Biochemist: The target is a putative quinol monooxygenase from Actinomycetes: MSLLQCRSVVAVKAGQWEAAKEVASEQVRDANQRPGTLVYEIYVDEPAHRLVQMAVYRDAEGWLSHSRSNPHAARYMTMVDLVSLEVHGDATPELKEILAGFGAAVILPSVSVTD

The starting nanobody, numbered sequentially along its chain, is: QVQLQESGGGLVQAGGSLRLSCAASGITVSNKSLAWYRQTPGKQRERIAIITLGGTIKYVDSVKGRFTISRDDAKNTMYLQMNSLIPEDTAVYYCNLNPIVGLDILDFWGRGTQVTVSS

Predicted starting complex, target first:
Amino acid sequence: MSLLQCRSVVAVKAGQWEAAKEVASEQVRDANQRPGTLVYEIYVDEPAHRLVQMAVYRDAEGWLSHSRSNPHAARYMTMVDLVSLEVHGDATPELKEILAGFGAAVILPSVSVTD
Amino acid sequence: QVQLQESGGGLVQAGGSLRLSCAASGITVSNKSLAWYRQTPGKQRERIAIITLGGTIKYVDSVKGRFTISRDDAKNTMYLQMNSLIPEDTAVYYCNLNPIVGLDILDFWGRGTQVTVSS
Repeated sequence: MSLLQCRSVVAVKAGQWEAAKEVASEQVRDANQRPGTLVYEIYVDEPAHRLVQMAVYRDAEGWLSHSRSNPHAARYMTMVDLVSLEVHGDATPELKEILAGFGAAVILPSVSVTD
Repeated sequence: QVQLQESGGGLVQAGGSLRLSCAASGITVSNKSLAWYRQTPGKQRERIAIITLGGTIKYVDSVKGRFTISRDDAKNTMYLQMNSLIPEDTAVYYCNLNPIVGLDILDFWGRGTQVTVSS
């Protein structure tokens, strides 16, 4: 199983910019304590009022575990709209079916390594 | 507060039909990945039908052609129409909603509704 590298862009709803940045900071702080999450960063696009999430998970189970244990996600859901999601690496069939048909989501496998 | 409430289960004879409903509150069903699962005692929950985030519908082979998943955005409700029921369909049926927020895939479940198919 390869690492999963994930990137998403969210648009912050009107009137929520400063609050959304605070929730994003809380998410970054909390994520650094999760063993299946190897990298978790959120970047600020101030002019566009967008936040860019970038993460590396050990595998698909690491990503799902992170998602399901994130106490900030419900509040974040009220503040943002998903613009795009890109996933690179070998996703499980469950994850692929959840994401199937989402036009902004891209799931790309790892290159084959021949020795 | 997100809540999902299943209804429409019960006892039905083999060959019969049931329509399960799942009403959502605190979240909309539109533009979300949503699914029906079932579970028999001693086994893991099995996803039997899904509407994906992009609107693609898939079924497992054991229910394909007999069950139909759908959603009504105006009523904020998802459905499972079950036709030609057989005793092997006896299970607790759960609705499931997986919104994507930032990088999080959230996971909301209903409490389940029992379907019992008598021979």

Structural biologist: Every structure here, and every gain, loss or tie, is computed rather than measured.

Biochemist: In the binder's CDR3, Leu103 nestles among the target's Cys6, Ser8, Gln53 and Ala55, and Leu106 touches Ala73. How does Leu103→Phe/Leu106→Phe affect recognition?

Structural biologist: Predicted recognition suffers badly, and no reliable bound structure emerges. A rigid ring may not fit Leu103's pocket, though either change could be responsible.

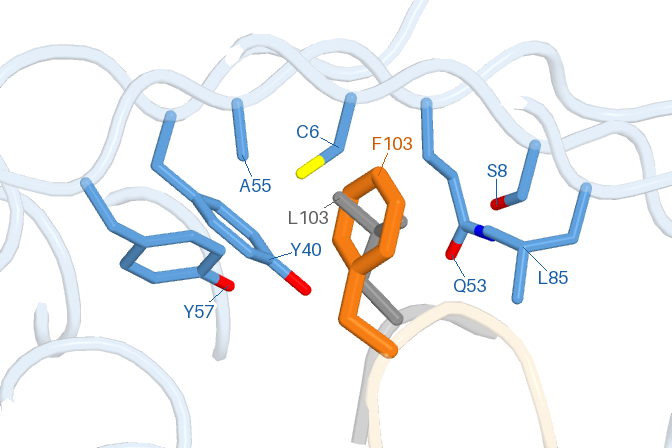
Leu103→Phe near target Cys6, Ser8, Gln53 and Ala55, with the old side chain gray, the new orange and target residues blue. Dashes in these pictures mark polar contacts in a single prediction; the description keeps to bonds found in a majority of the models.

Biochemist: Binder Leu53, in CDR2, contacts target Phe102. In CDR3, Asp104 hydrogen-bonds to Asn70 and Leu106 touches Ala73. Does Leu53→Ala/Asp104→Glu/Leu106→Val sacrifice binding strength?

Structural biologist: Yes, predicted strength falls. The longer Glu104 adds hydrogen bonds to target Tyr40 and His66, but Val106 only grazes Ala73 and binder Ile105 loses Leu64. The new polar bonds may not repay the lost packing.

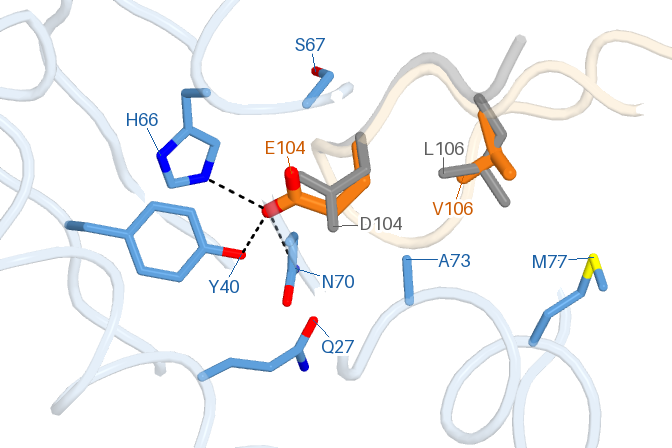
Asp104→Glu/Leu106→Val near target Tyr40, His66, Asn70 and Ala73.

Biochemist: Binder Leu53 meets target Phe102, while CDR3's Asn98 brushes Ile98 and Pro99 rests on Met77. Tighter or looser after Leu53→Thr/Asn98→Gly/Pro99→Ile?

Structural biologist: Tighter, in the prediction, so this becomes the template. Thr53 keeps Phe102 and hydrogen-bonds to the backbone of target Gly101 and Gly103. Ile99 holds Met77, and Gly98 skims Phe102. Threonine's hydroxyl plausibly suits that exposed backbone, though the changes share the credit.

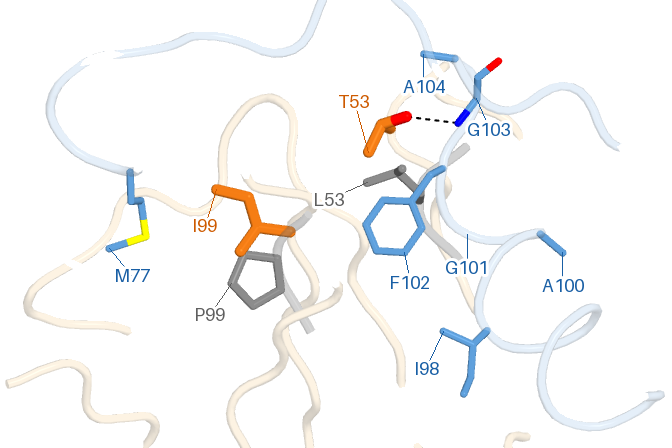
Leu53→Thr/Pro99→Ile near target Met77, Gly101, Phe102 and Gly103.

Biochemist: The backbone of binder Gly102 hydrogen-bonds to target Ser8, beside Leu103's pocket. How's binding affected by Gly102→Leu/Leu103→His?

Structural biologist: Very negatively, by the computation, with no convincing placement of the binder. The loop's tip may have little room for an added side chain or a polar ring.

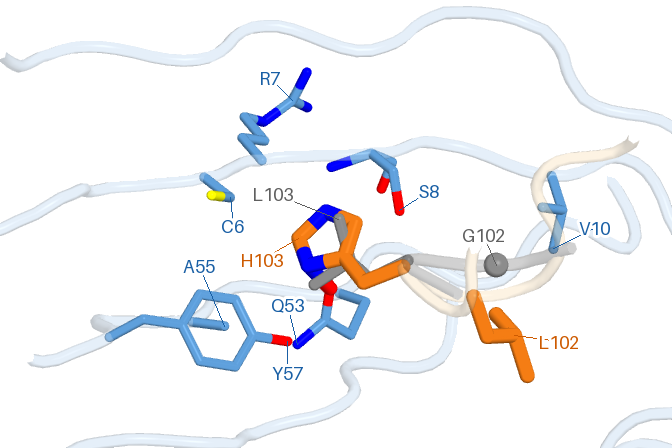
Gly102→Leu/Leu103→His near target Cys6, Ser8, Gln53 and Ala55.

Biochemist: Binder Thr53 bonds to the target's backbone, while CDR3's Val101 touches Tyr76 and Met77, and Ile105 touches Trp63. Is Thr53→Asn/Val101→Ala/Ile105→Thr an upgrade or a downgrade?

Structural biologist: A predicted downgrade. Asn53 keeps the hydrogen bonds and Thr105 still meets Trp63, but Ala101 loses Tyr76. Reduced hydrophobic surface in CDR3 is a plausible cause.

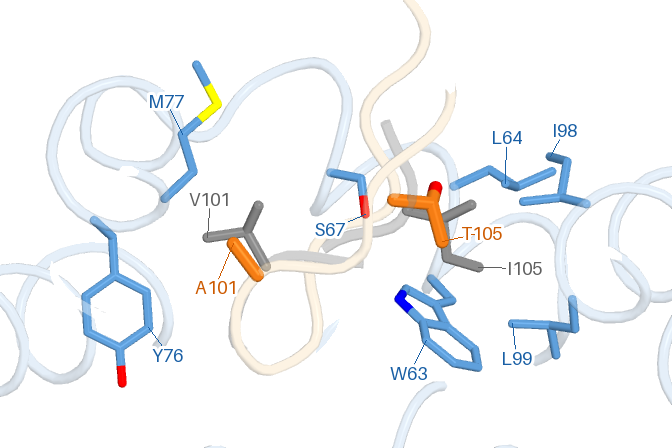
Val101→Ala/Ile105→Thr near target Trp63, Tyr76 and Met77.

Biochemist: In CDR1, Ser33 touches target Gly101 and Phe102 and hydrogen-bonds to the glycine's backbone. CDR2's Thr56 has no lasting contact. Is Ser33→Ala/Thr56→Ser beneficial, detrimental or neutral?

Structural biologist: Neutral, as modelled, so the template stays. Ala33 keeps the packing without the hydrogen bond, and Ser56 remains free. Small size seems to matter more at 33 than the hydroxyl.

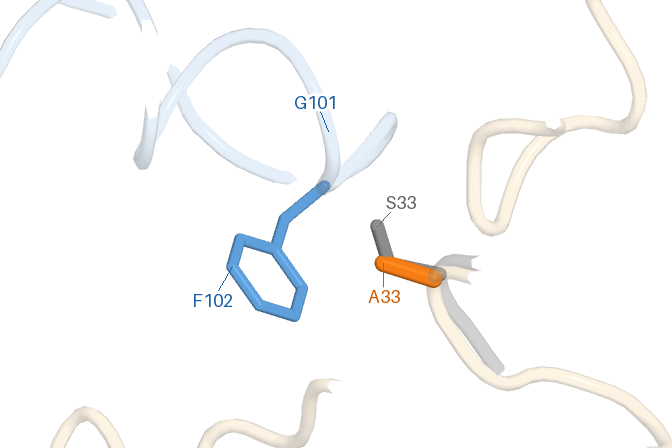
Ser33→Ala beside target Gly101 and Phe102.

Biochemist: Binder Leu103 fills its pocket, and Asp104 lies against target Ser67 and Asn70. What does Leu103→Glu/Asp104→Ser do to recognition?

Structural biologist: It is predicted to suffer greatly. Ser104 keeps the Asn70 bond, and Glu103 hydrogen-bonds to target Tyr40, Tyr57, Trp63 and His66. But it leaves Cys6, Ser8 and Ala55, and binder Gly102 loses its Ser8 bond. Burying a charge probably costs more than those bonds return.

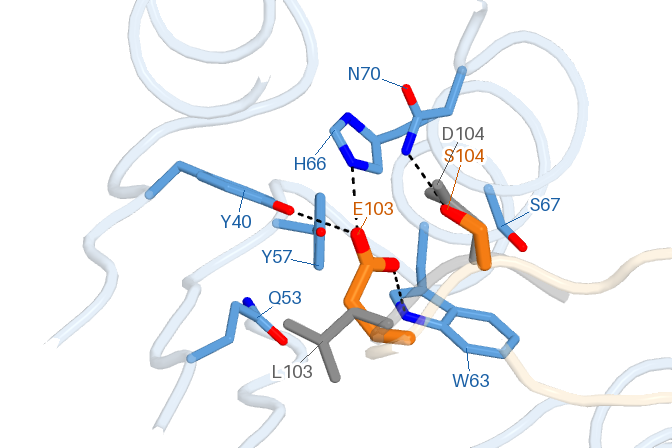
Leu103→Glu/Asp104→Ser near target Tyr40, Tyr57, Trp63, His66 and Asn70.

Biochemist: CDR2's Thr52 touches target Gly101, and Leu106 now only grazes Ser67 and Ala73. Does Thr52→Val/Leu106→Ile cost any strength?

Structural biologist: No, predicted strength improves, and this is the new template. Val52 also reaches target Phe102, and binder Thr53 gains a backbone-to-backbone bond with Gly103. Ile106 stays marginal, so I suspect the gain comes from placing a methyl instead of a hydroxyl beside the aromatic ring.

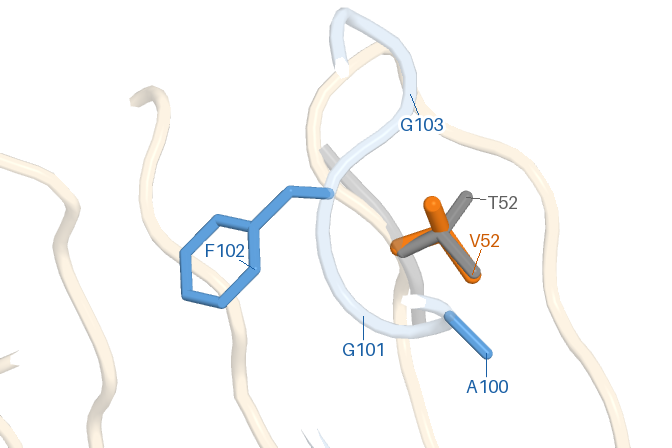
Thr52→Val beside target Gly101, Phe102 and Gly103.

Biochemist: Binder Ser33 sits against target Gly101 and Phe102, CDR3's Ile100 against Leu82, Leu85 and Phe102, and Ile105 against Trp63 and Leu64. Tighter or looser with Ser33→Pro/Ile100→Trp/Ile105→Leu?

Structural biologist: Much looser, the prediction says. Pro33 lacks serine's hydrogen bond. Trp100 reaches further, to target Trp63, Ile98 and Leu99, but Leu105 loses Trp63 and Leu64, and binder Val52 loses Phe102. The bulky ring may displace its neighbours.

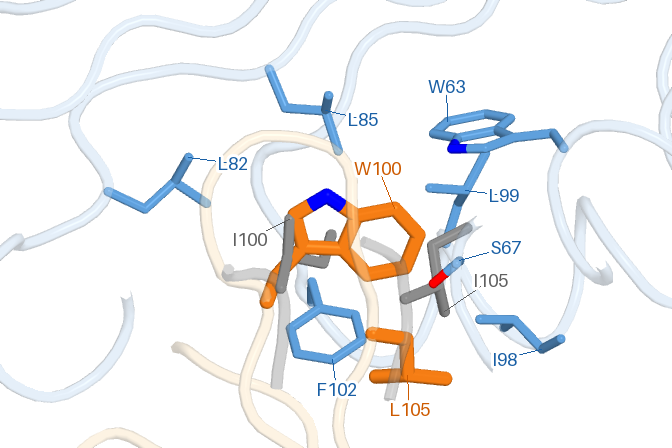
Ile100→Trp/Ile105→Leu near target Trp63, Leu82, Leu85 and Phe102.

Biochemist: Binder Ile100 contacts target Leu82, Leu85 and Phe102, and Val101 contacts Tyr76 and Met77. How does binding respond to Ile100→Val/Val101→Phe?

Structural biologist: Very negatively, as computed. Val100 loses Leu85, while Phe101 spreads onto Ala73 and Val80. Binder Asp104 and Ile105 also lose contacts, suggesting that the resized pair shifts the loop.

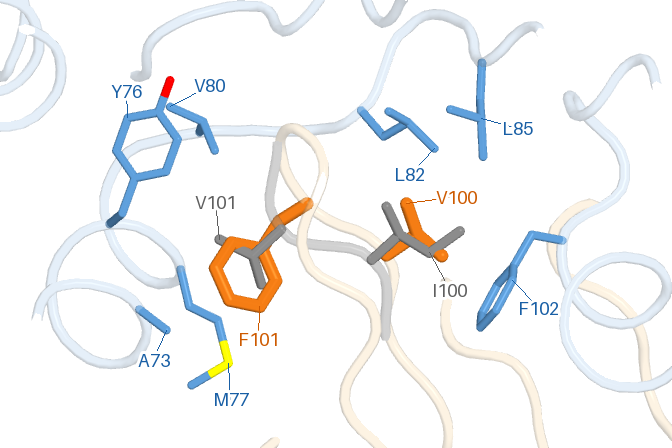
Ile100→Val/Val101→Phe near target Tyr76, Met77, Val80 and Leu85.

Biochemist: Neither CDR2's Gly54 nor CDR3's Asp107 has a persistent target contact in the template. Upgrade or downgrade for Gly54→Asp/Asp107→Pro?

Structural biologist: A predicted upgrade, and it becomes the template. Asp54 now touches target Gly103, although binder Thr53 loses its backbone-to-backbone bond there. Pro107 stays clear of the target and might stiffen CDR3, but the contacts don't really explain the gain.

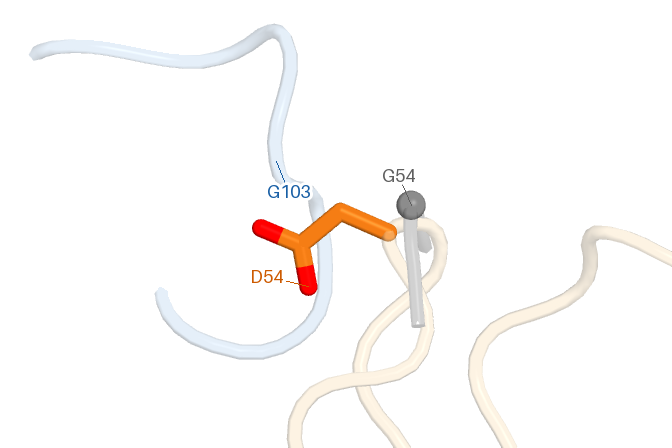
Gly54→Asp beside target Gly103.

Biochemist: CDR2's Ile50 brushes target Gly101, Val52 covers Gly101 and Phe102, and Ile99 meets Met77. Which label fits Ile50→Lys/Val52→Gly/Ile99→Ser: beneficial, detrimental or neutral?

Structural biologist: Strongly detrimental, by prediction. All three new residues make only glancing contact. Giving up hydrophobic packing against target Phe102 and Met77 is the likely cost.

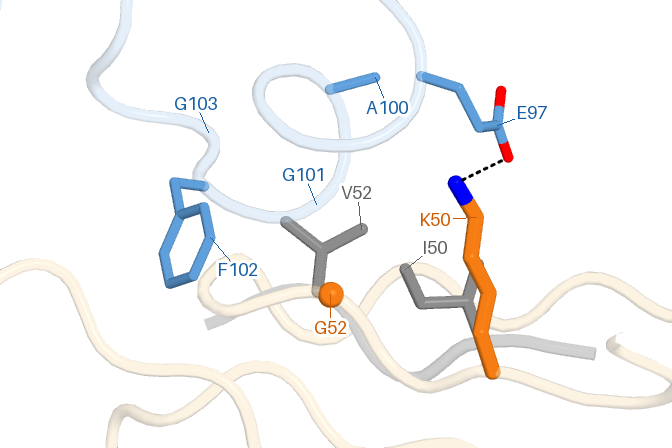
Ile50→Lys/Val52→Gly near target Glu97, Gly101 and Phe102.

Biochemist: Binder Ile50 skims target Gly101, Asp54 touches Gly103, and Asp104 bonds to Asn70. How is recognition after Ile50→Phe/Asp54→Ala/Asp104→Val?

Structural biologist: Predicted to be far poorer, with no dependable complex to inspect. Valine's side chain cannot hydrogen-bond to Asn70, but the other changes may contribute too.

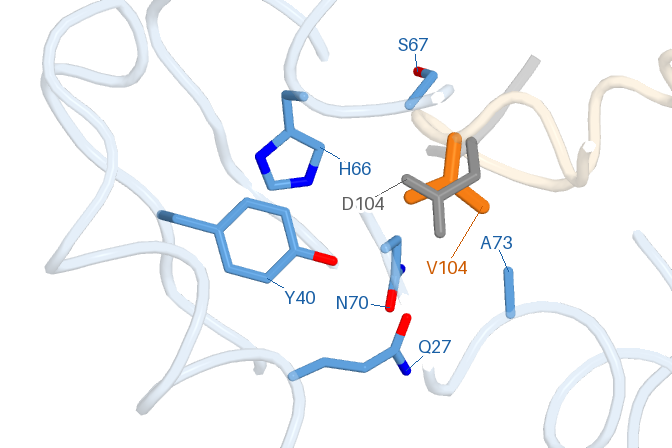
Asp104→Val near target His66, Ser67 and Asn70.

Biochemist: Binder Thr53 bonds to target Gly103's backbone, Ile100 lies on Leu82 and Leu85, and Val101 on Tyr76 and Met77. Does Thr53→Val/Ile100→Leu/Val101→Leu sacrifice strength?

Structural biologist: Yes, a great deal of predicted strength. Leu100 keeps its partners, but Val53 loses the Gly103 bond and Leu101 trades Tyr76 for Ala73. Shape and hydrogen bonding seem to matter beyond simple hydrophobicity.

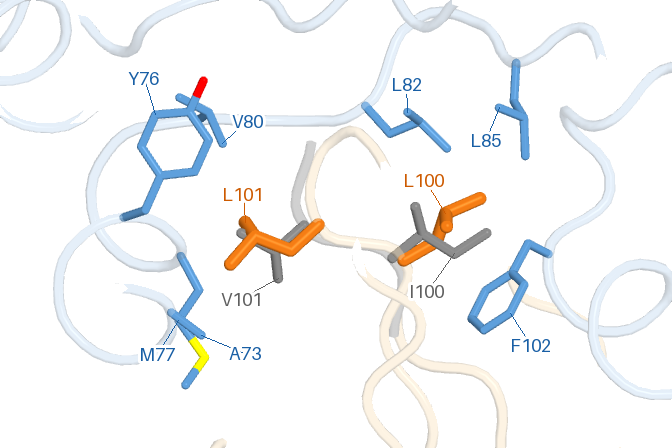
Ile100→Leu/Val101→Leu near target Ala73, Tyr76, Leu82 and Leu85.

Biochemist: Binder Val52 contacts target Gly101 and Phe102, and Gly98 just reaches Phe102. Tighter or looser after Val52→Phe/Gly98→Val?

Structural biologist: Much looser, as modelled. Phe52 meets Ala100 instead of Phe102, Val98 adds little, and binder Ser33 loses Gly101. This region may be too tight for the added bulk.

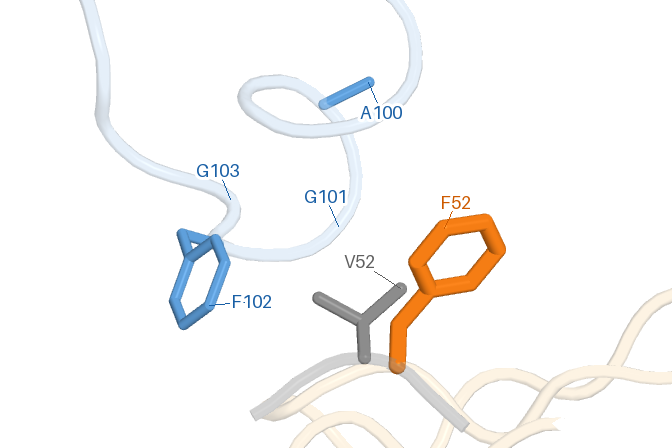
Val52→Phe near target Ala100, Gly101 and Phe102.

Biochemist: Binder Ser33 rests on target Gly101 and Phe102, with Gly98 close to that ring. How's binding affected by Ser33→Lys/Gly98→Pro?

Structural biologist: The predicted effect is strongly negative. Lys33 bonds to the backbone of target Glu97, Ile98 and Ala100, and Pro98 meets Phe102, but binder Val52 loses that ring. Crowding or a constrained CDR3 could outweigh the new bonds.

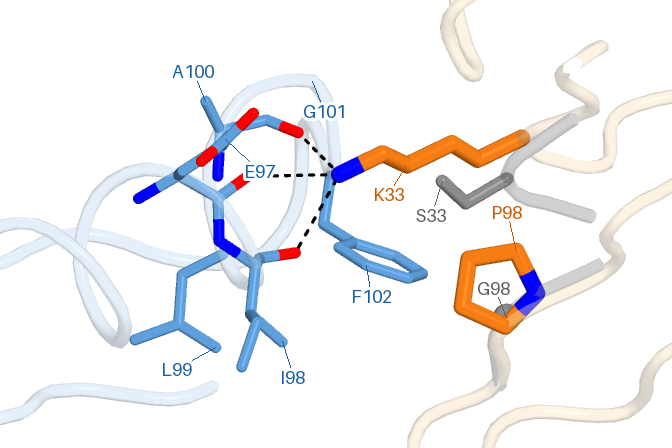
Ser33→Lys/Gly98→Pro near target Glu97, Ile98, Ala100 and Phe102.

Biochemist: Binder Ser33 and Val52 both touch target Gly101 and Phe102. Is Ser33→Tyr/Val52→Thr an upgrade or a downgrade?

Structural biologist: A large predicted downgrade. Tyr33 keeps the same partners, while Thr52 loses Phe102. That fits a preference for valine at 52, and tyrosine may also be oversized.

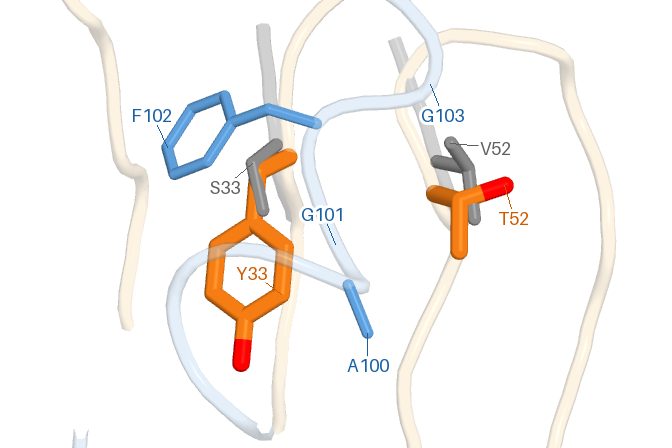
Ser33→Tyr/Val52→Thr beside target Gly101 and Phe102.

Biochemist: Binder Thr53 bonds to target Gly103, and binder Gly102 to Ser8. Choose a label for Thr53→Leu/Gly102→Leu: beneficial, detrimental or neutral.

Structural biologist: Highly detrimental, in the prediction. Leu53 loses the Gly103 bond. Leu102 leaves Ser8 for target Gln27, Tyr40, His72 and Tyr76, and binder Ile100 loses Leu82. The loop apparently rearranges to house the new side chain.

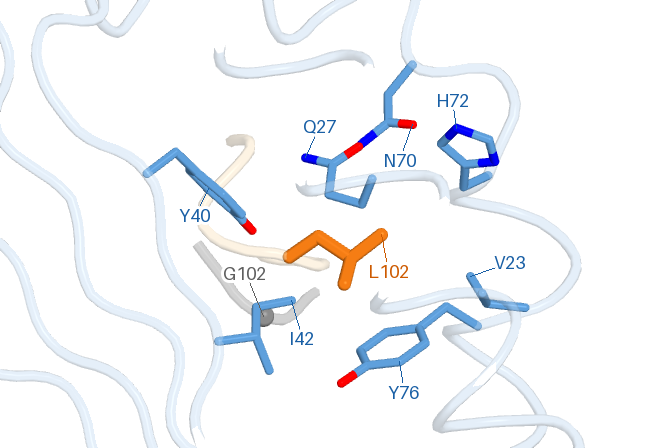
Gly102→Leu near target Gln27, Tyr40, His72 and Tyr76.

Biochemist: Binder Val52 touches target Gly101 and Phe102, Ile99 touches Met77, and Ile100 touches Leu82, Leu85 and Phe102. What happens to recognition with Val52→Gln/Ile99→Trp/Ile100→Val?

Structural biologist: Predicted recognition drops sharply. Gln52 gives up Phe102 and bonds to Ala100's backbone. Trp99 and Val100 keep their partners, so the contacts offer only a partial explanation, again pointing to position 52.

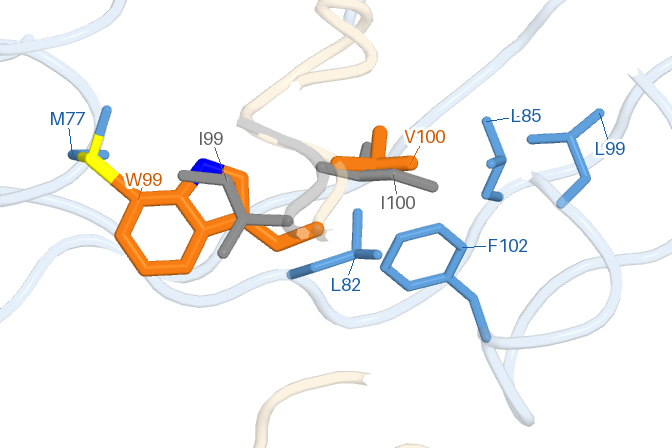
Ile99→Trp/Ile100→Val near target Met77, Leu82, Leu85 and Phe102.

Biochemist: Which design comes out best overall?

Structural biologist: The template carrying Thr52→Val/Leu53→Thr/Gly54→Asp/Asn98→Gly/Pro99→Ile/Leu106→Ile/Asp107→Pro. It is predicted to bind far better than the start, with a confidently modelled interface: QVQLQESGGGLVQAGGSLRLSCAASGITVSNKSLAWYRQTPGKQRERIAIIVTDGTIKYVDSVKGRFTISRDDAKNTMYLQMNSLIPEDTAVYYCNLGIIVGLDIIPFWGRGTQVTVSS

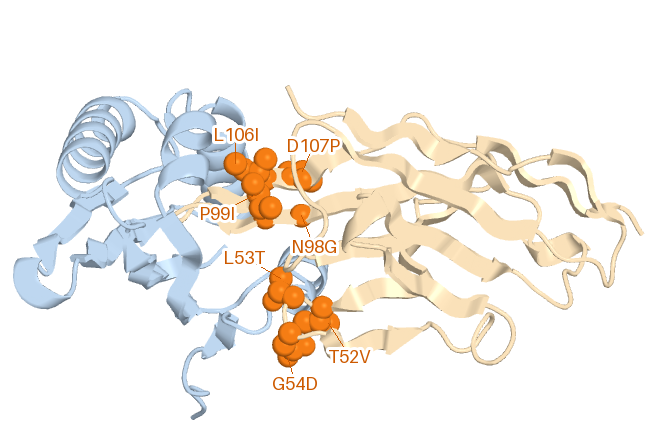
The final complex, with the target pale blue, the binder pale orange and side chains that differ from the start as orange spheres.

Biochemist: What does this target want from a binder?

Structural biologist: Every mutant combines changes, so preferences at single positions are inferences. The predictions favor keeping the CDR3 core: Gly102 bonded to target Ser8, Leu103 in the pocket by Cys6 and Ala55, and polar Asp104 at Asn70. Around it they favor branched aliphatic side chains: Ile99 and Val101 on Met77, Ile100 on Leu82 and Leu85, and Ile105 on Trp63 and Leu64.

Along the target's Gly101 to Gly103 stretch, they favor a small residue at binder position 33, nonpolar Val52 and hydrogen-bonding Thr53, with Asp54 alongside and Gly98 nearby. Framework Arg47 contacts target Glu97 but is never varied.

They disfavor a side chain at binder position 102, rings or charge at 103, bulk at 33, 52 or 98, and resizing or reshaping 100 and 101. Extra contacts tend not to help when they displace the existing fit.